# Minibinder variants against a Clostridium helix-turn-helix domain protein

The target is a helix-turn-helix domain protein from Clostridium.

Target sequence: MEEYKTADRMRHDKKKVMTVSQFMEEYCIGHNKAYELIHCKDFPVVFCGRKALIIRNKVDEWFLEHLGEKF

Starting binder sequence: SPHHLSEEESKRLFLRIIRLMREFVRNLRAKNYREARRILRELIRLMRRSRGYARRYRKFLRRRARLLEKPANKSGDKEVKRLIAELIAAQ

In silico complex, binder last:
């Protein structure tokens, strides 16, 4: 289990995008707040049909640029 | 840096702390408590040494740290519970 978890985590960490569910889990954000954030100006997301694909490596910088806002 | 971090240093430290918070949550969910504890100790160290942070950085990071408390306490690991309390108190 530990070996498999390590490999799975490495594959997950290499993905350029994350789902809203992954975003919620990694950032400890509730569903309503996560949905609100992905529609904020300049939030690094691409909407592909009904899917929201969050650009993983840009989220932290987005928060850095929006430090004065409530999250 | 003892007293005043440059803007670039502050941004680097901010990004490192946020990344560690994400890694902490990932390791908690994977029940890798050895790594989760290591990450919490580093977070405590970094937040205690952040005297040069501008108020907006500190305020945001304190809010993010408080959000870690619930998942840490639900983990069932006694040392994680102790360390998260220490992190919250260090702010």
């Amino acid at each position: 289990m530990e070996e498999y978890k390590t490999a799975d985590r490495m594959r997950h960490d290499k993905k350029k995008v994350m789902t809203v569910s992954q975003f919620m889990e990694e950032y400890c954000i509730g569903h309503n707040k996560a949905y609100e954030l992905i529609h904020c100006k300049d939030f690094p997301v691409v909407f592909c049909g009904r899917k929201a694909l969050i650009i993983r490596n840009k989220v932290d910088e987005w928060f850095l640029e929006h430090l004065g806002e409530k999250f | 840096s003892p007293h005043h971090l440059s803007e670039e240093e502050s941004k680097r430290l901010f990004l490192r702390i946020i990344r560690l918070m994400r890694e902490f949550v990932r390791n908690l969910r994977a029940k890798n408590y050895r790594e989760a504890r290591r990450i919490l100790r580093e977070l405590i160290r970094l937040m205690r040494r952040s005297r040069g942070y501008a108020r907006r950085y500190r305020k945001f990071l304190r809010r993010r740290a408080r959000l870690l408390e619930k998942p840490a306490n639900k983990s069932g690991d006694k040392e994680v519970k102790r360390l998260i309390a220490e992190l919250i108190a260090a702010q």

All structures and reported effects come from computational prediction, not from measurement.

## 1. F14Y+L68R

F14Y+L68R is predicted to destabilize the complex strongly relative to the starting design, which remains the incumbent. Binder Phe14, in helix 1, lies against target Leu64 and Leu67, while binder Leu68, in helix 3, only grazes target Cys28. The variant has no reliable modelled placement on the target. A tyrosine hydroxyl may be costly to bury beside two leucines, but the new arginine could also be responsible.

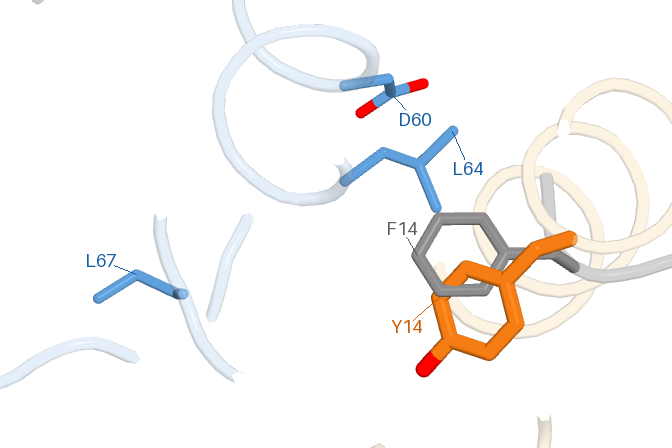
F14Y near target Asp60, Leu64 and Leu67, with the old side chain in gray, the new one in orange and target residues in blue. The close-ups each come from a single predicted structure, whose polar contacts are dashed; only those that persist from model to model count as bonds in the text.

## 2. R22N+R56V

A large destabilization is predicted for R22N+R56V, and neither mutation is kept. Binder Arg22, in helix 1, rests against target Glu26 and Tyr27, hydrogen-bonds to that tyrosine and forms a salt bridge with target Asp60. Binder Arg56, in helix 3, contacts target Leu67. The variant's binding mode is unresolved. Asparagine lacks the charge, and probably the reach, to replace arginine here, although its effect cannot be separated from that of the valine.

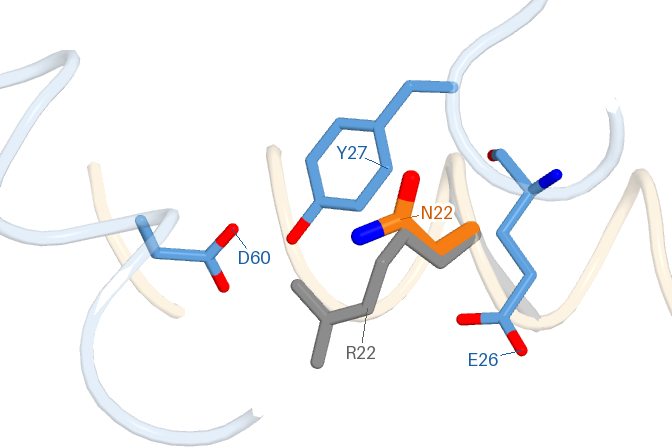
R22N with target Glu26, Tyr27 and Asp60, the variant superposed on the incumbent's pose.

## 3. Y57A

Y57A alone is predicted to destabilize the complex severely, so the incumbent stands. Binder Tyr57, in helix 3, covers target Leu64 and Leu67, the same pair that binder Phe14 meets. With alanine there, no dependable arrangement of the two chains emerges. Trimming the ring to a methyl group presumably removes nonpolar packing on which the interface depends.

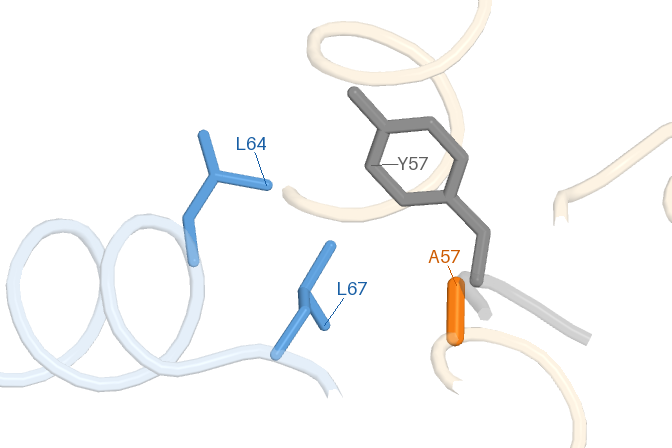
Y57A beside target Leu64 and Leu67.

## 4. R29Y+R64L

With R29Y+R64L, the complex is predicted to be greatly destabilized, and the pair is dropped. In the incumbent, Arg29 of helix 1 lies along target Glu25 and pairs with its charge, while Arg64 of helix 3 hydrogen-bonds to the backbone of target Tyr27. The variant cannot be placed with confidence. Tyrosine carries no positive charge and a leucine side chain cannot donate a hydrogen bond, so either loss could contribute.

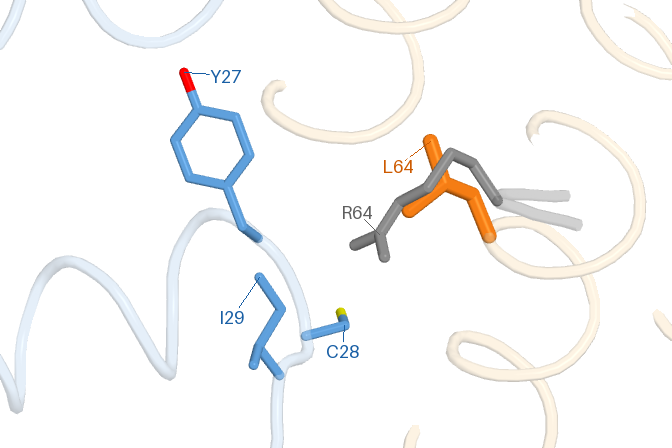
R64L near target Tyr27, Cys28 and Ile29.

## 5. R22Q+Y57V

R22Q+Y57V is predicted to destabilize the complex by a wide margin and is not retained. Its modelled position is too uncertain to assign contacts. Glutamine at binder position 22 is longer than asparagine but equally unable to form the salt bridge with target Asp60. Valine at binder position 57 is nonpolar, yet probably too short to span target Leu64 and Leu67. The share due to each mutation is unknown.

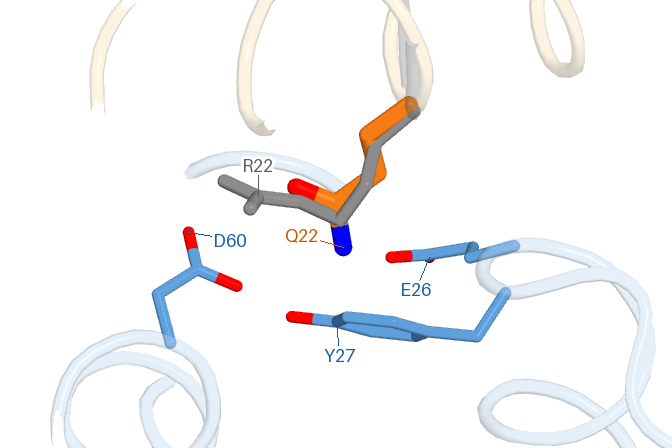
R22Q overlaid on the incumbent's pose, with target Glu26, Tyr27 and Asp60.

## 6. K11R+Y53M

K11R+Y53M is predicted to stabilize the complex strongly and becomes the incumbent. Binder Arg11, in helix 1, leans on target Leu64 as the lysine does, and binder position 53, in a loop, has no persistent target contact with either side chain. The new contacts appear elsewhere: binder Phe14 adds target Phe63, and binder Leu15 adds target Leu64. Helix 1 may therefore sit more snugly on the hydrophobic patch, but neither mutation can be credited individually.

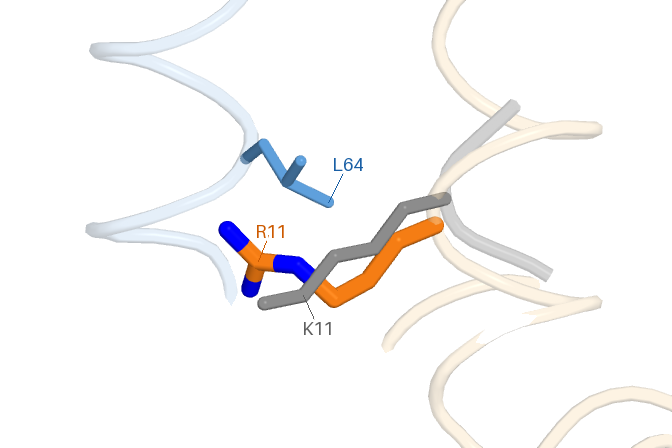
K11R next to target Leu64.

## 7. F14M+L68V

The prediction for F14M+L68V is a destabilized complex, leaving the incumbent in place. Binder Phe14 touches target Phe63, Leu64 and Leu67, whereas methionine reaches only Leu64. Binder position 68 stays at the fringe of target Cys28, and binder Val25 picks up a contact with that cysteine. That gain does not appear to compensate for exchanging a broad ring for a narrow, flexible chain, though the valine may share in the loss.

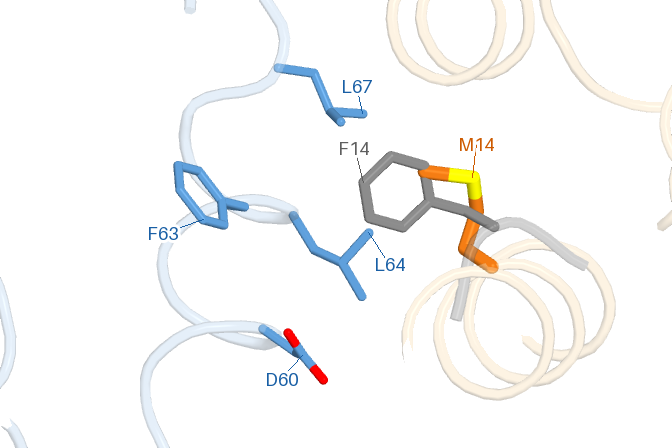
F14M among target Asp60, Phe63, Leu64 and Leu67.

## 8. R11L+F14Y

Combining R11L+F14Y is predicted to destabilize the complex sharply, and the incumbent is unchanged. Both original binder residues contact target Leu64, with the phenylalanine also meeting target Phe63 and Leu67. The variant adopts no well-defined pose. Both variants containing F14Y thus fare badly, which suggests that the hydroxyl suits this nonpolar site poorly, although each carries a second mutation.

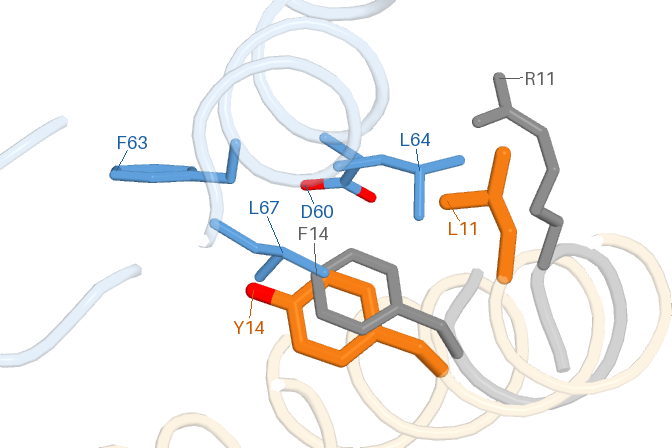
R11L+F14Y with target Asp60, Phe63, Leu64 and Leu67, the variant aligned to the incumbent's pose.

## 9. R22W

On its own, R22W is predicted to destabilize the complex heavily and is set aside. The incumbent's Arg22 contacts and hydrogen-bonds to target Tyr27 while forming a salt bridge with target Asp60. Tryptophan leaves the binder without a trustworthy placement. Taken with the asparagine and glutamine variants, this suggests that neither bulk nor neutral polarity substitutes for a long, positively charged side chain.

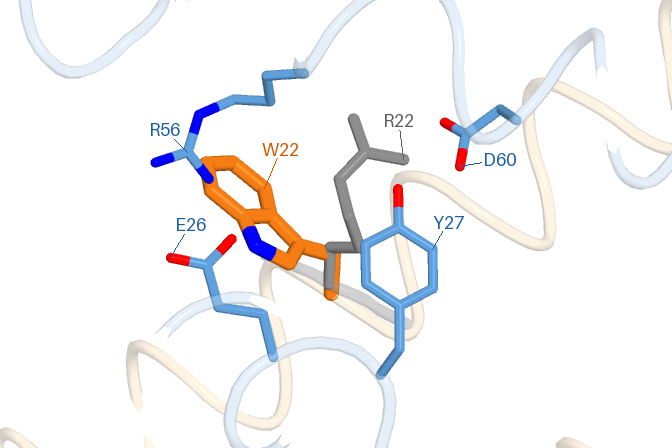
R22W near target Glu26, Tyr27, Arg56 and Asp60.

## 10. L67E+I88L

The complex is predicted to be stabilized by L67E+I88L, and both mutations are carried forward. Binder position 67, in helix 3, only brushes target Cys28 as either leucine or glutamate. Binder position 88, in helix 4, has no consistent contact with the target before or after. The contacts do not explain the gain or reveal which mutation supplies it.

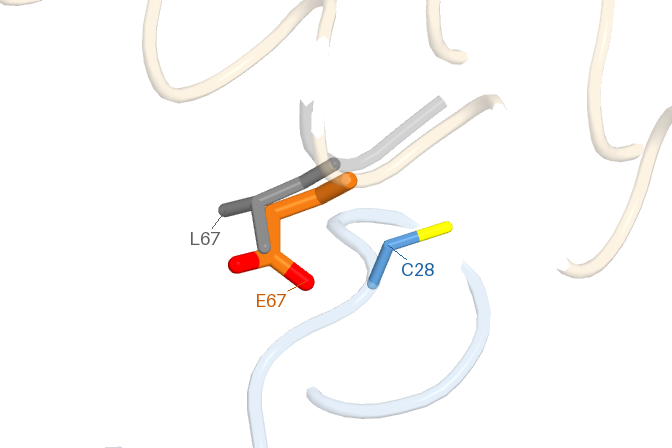
L67E beside target Cys28.

## 11. R19E+Y57M

R19E+Y57M is predicted to destabilize the complex and does not replace the incumbent. Methionine at binder position 57 keeps the contact with target Leu67 but loses the one with target Leu64. Binder position 19, in helix 1, remains in marginal contact with target Asp60, now with a like charge. Reduced coverage of the leucines and electrostatic repulsion are both plausible causes.

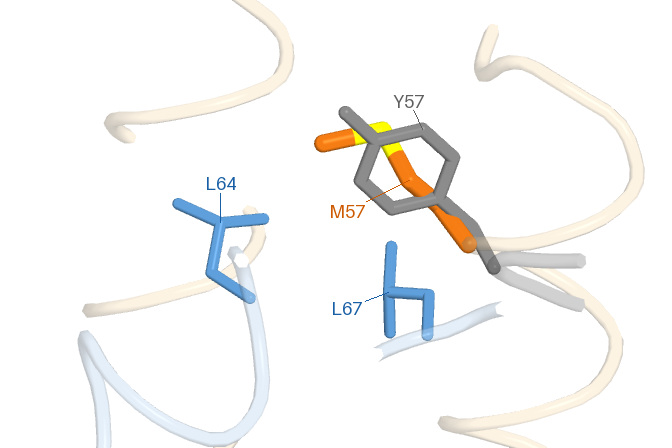
Y57M with target Leu64 and Leu67.

## 12. F14I+L15M

For F14I+L15M, the predicted destabilization is large, and the incumbent carries on. Binder Phe14 spans target Phe63, Leu64 and Leu67, and its neighbour Leu15 sits against target Asp60 and Leu64. No convincing bound geometry is obtained for the variant. Because both replacements are hydrophobic, side-chain shape seems to matter here as well as nonpolar character. Isoleucine, which branches close to the backbone, may be unable to fill the space of the ring.

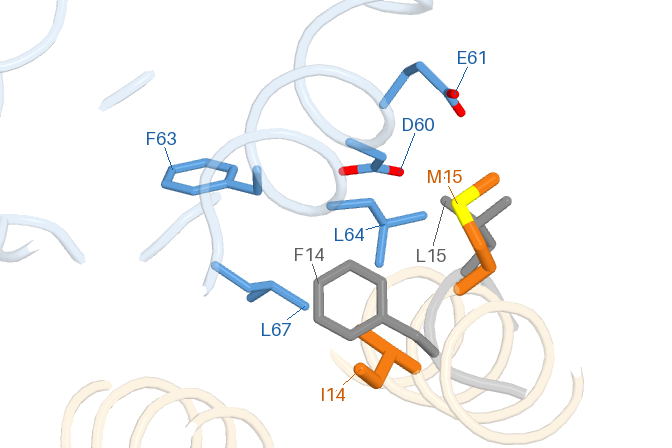
F14I+L15M facing target Asp60, Glu61, Phe63, Leu64 and Leu67.

## 13. R11M+E67Y

R11M+E67Y is predicted to destabilize the complex greatly, and both mutations are discarded. In this incumbent, binder Arg11 forms salt bridges with target Glu61 and Glu65 besides lying on target Leu64, while binder Glu67 scarcely reaches target Cys28. The variant's placement is uncertain. Methionine can mimic the nonpolar stem of arginine but not its charge, which may account for the loss, although an effect of the tyrosine cannot be excluded.

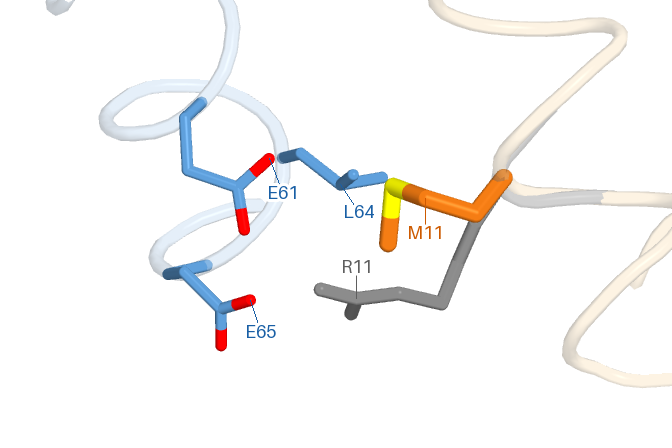
R11M superposed on the incumbent's pose, near target Glu61, Leu64 and Glu65.

## 14. M53L+R56K

Destabilization is predicted for M53L+R56K, so the binder keeps Met53 and Arg56. Its loop position 53 makes no sustained target contact with either residue, and lysine at position 56 meets target Leu67 as arginine does. Both exchanges are chemically conservative, and the contacts offer no explanation for the decline.

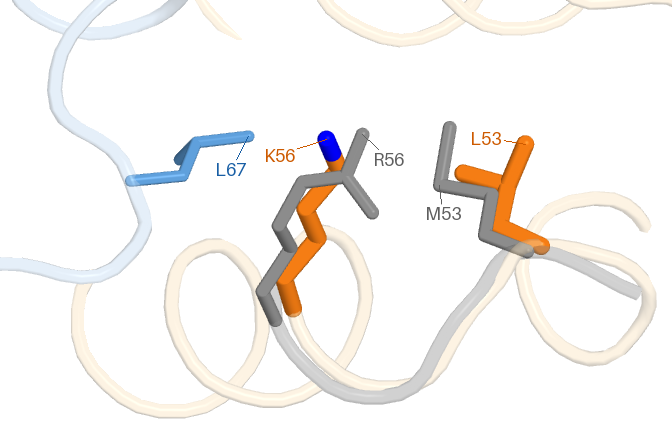
M53L+R56K with target Leu67.

## 15. I18M

The single mutation I18M is predicted to stabilize the complex and gives the new incumbent. Binder Ile18, in helix 1, rests against target Asp60. Methionine preserves that contact and adds one with target Tyr27. Its longer, unbranched side chain probably lets it reach the aromatic ring, reinforcing two target residues that binder Arg22 also engages.

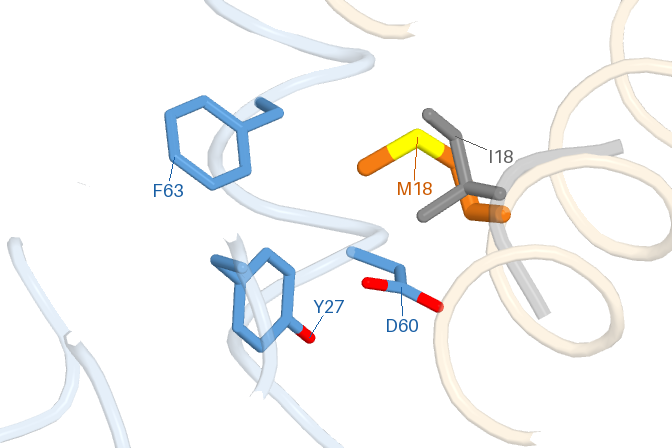
I18M near target Tyr27, Asp60 and Phe63.

## 16. Y57W+R64L

Y57W+R64L is predicted to destabilize the complex strongly and is not adopted. Tryptophan at binder position 57 retains contact with target Leu64 and Leu67. Binder Arg64, however, hydrogen-bonds to the backbone of target Tyr27 and Cys28, and the leucine replacing it makes no lasting target contact. Binder Arg63 newly contacts target Phe71 and hydrogen-bonds to its backbone, without rescuing the variant. Both variants containing R64L fare badly, which points to the lost hydrogen bonds, though neither isolates the mutation.

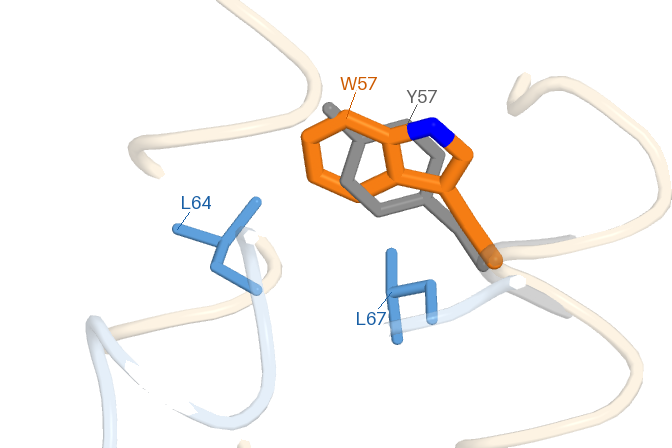
Y57W beside target Leu64 and Leu67.

## Final design and interface preferences

The best design carries K11R+I18M+Y53M+L67E+I88L, which together are predicted to stabilize the complex strongly relative to the start.

Final binder sequence: SPHHLSEEESRRLFLRIMRLMREFVRNLRAKNYREARRILRELIRLMRRSRGMARRYRKFLRRRARELEKPANKSGDKEVKRLIAELLAAQ

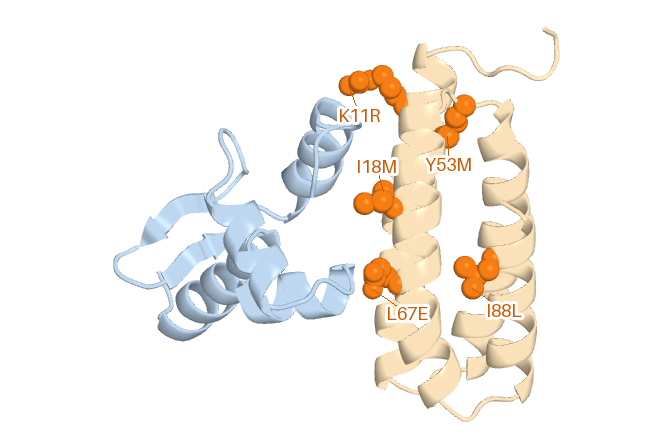
The whole final complex, with the target in pale blue, the binder in pale orange and side chains that differ from the start as orange spheres.

The predictions favor a binder whose helices 1 and 3 cover the hydrophobic patch formed by target Phe63, Leu64, Leu67 and Phe71. The binder's aromatic Phe14, Tyr57 and Phe60 provide this cover, supported by its Arg11, Leu15 and Arg56. The case for binder Tyr57 includes a single mutation, that for Phe14 rests on paired mutations, and that for Phe60 on modelled contacts alone. At binder position 18, methionine is preferred to isoleucine, apparently because it reaches target Tyr27.

Around the patch, the predictions favor long, positively charged hydrogen-bond donors. Binder Arg22 engages target Tyr27 and Asp60, binder Arg29 pairs with target Glu25, and binder Arg64 meets the target backbone at Tyr27 and Cys28. Binder Met53, Glu67 and Leu88 enter in favorable pairs but have no clear interface role.

The changes to avoid, by these predictions, are shrinking binder Tyr57, replacing binder Phe14 even with tyrosine or another hydrophobic residue, and exchanging the interface arginines for neutral side chains, most clearly at binder position 22.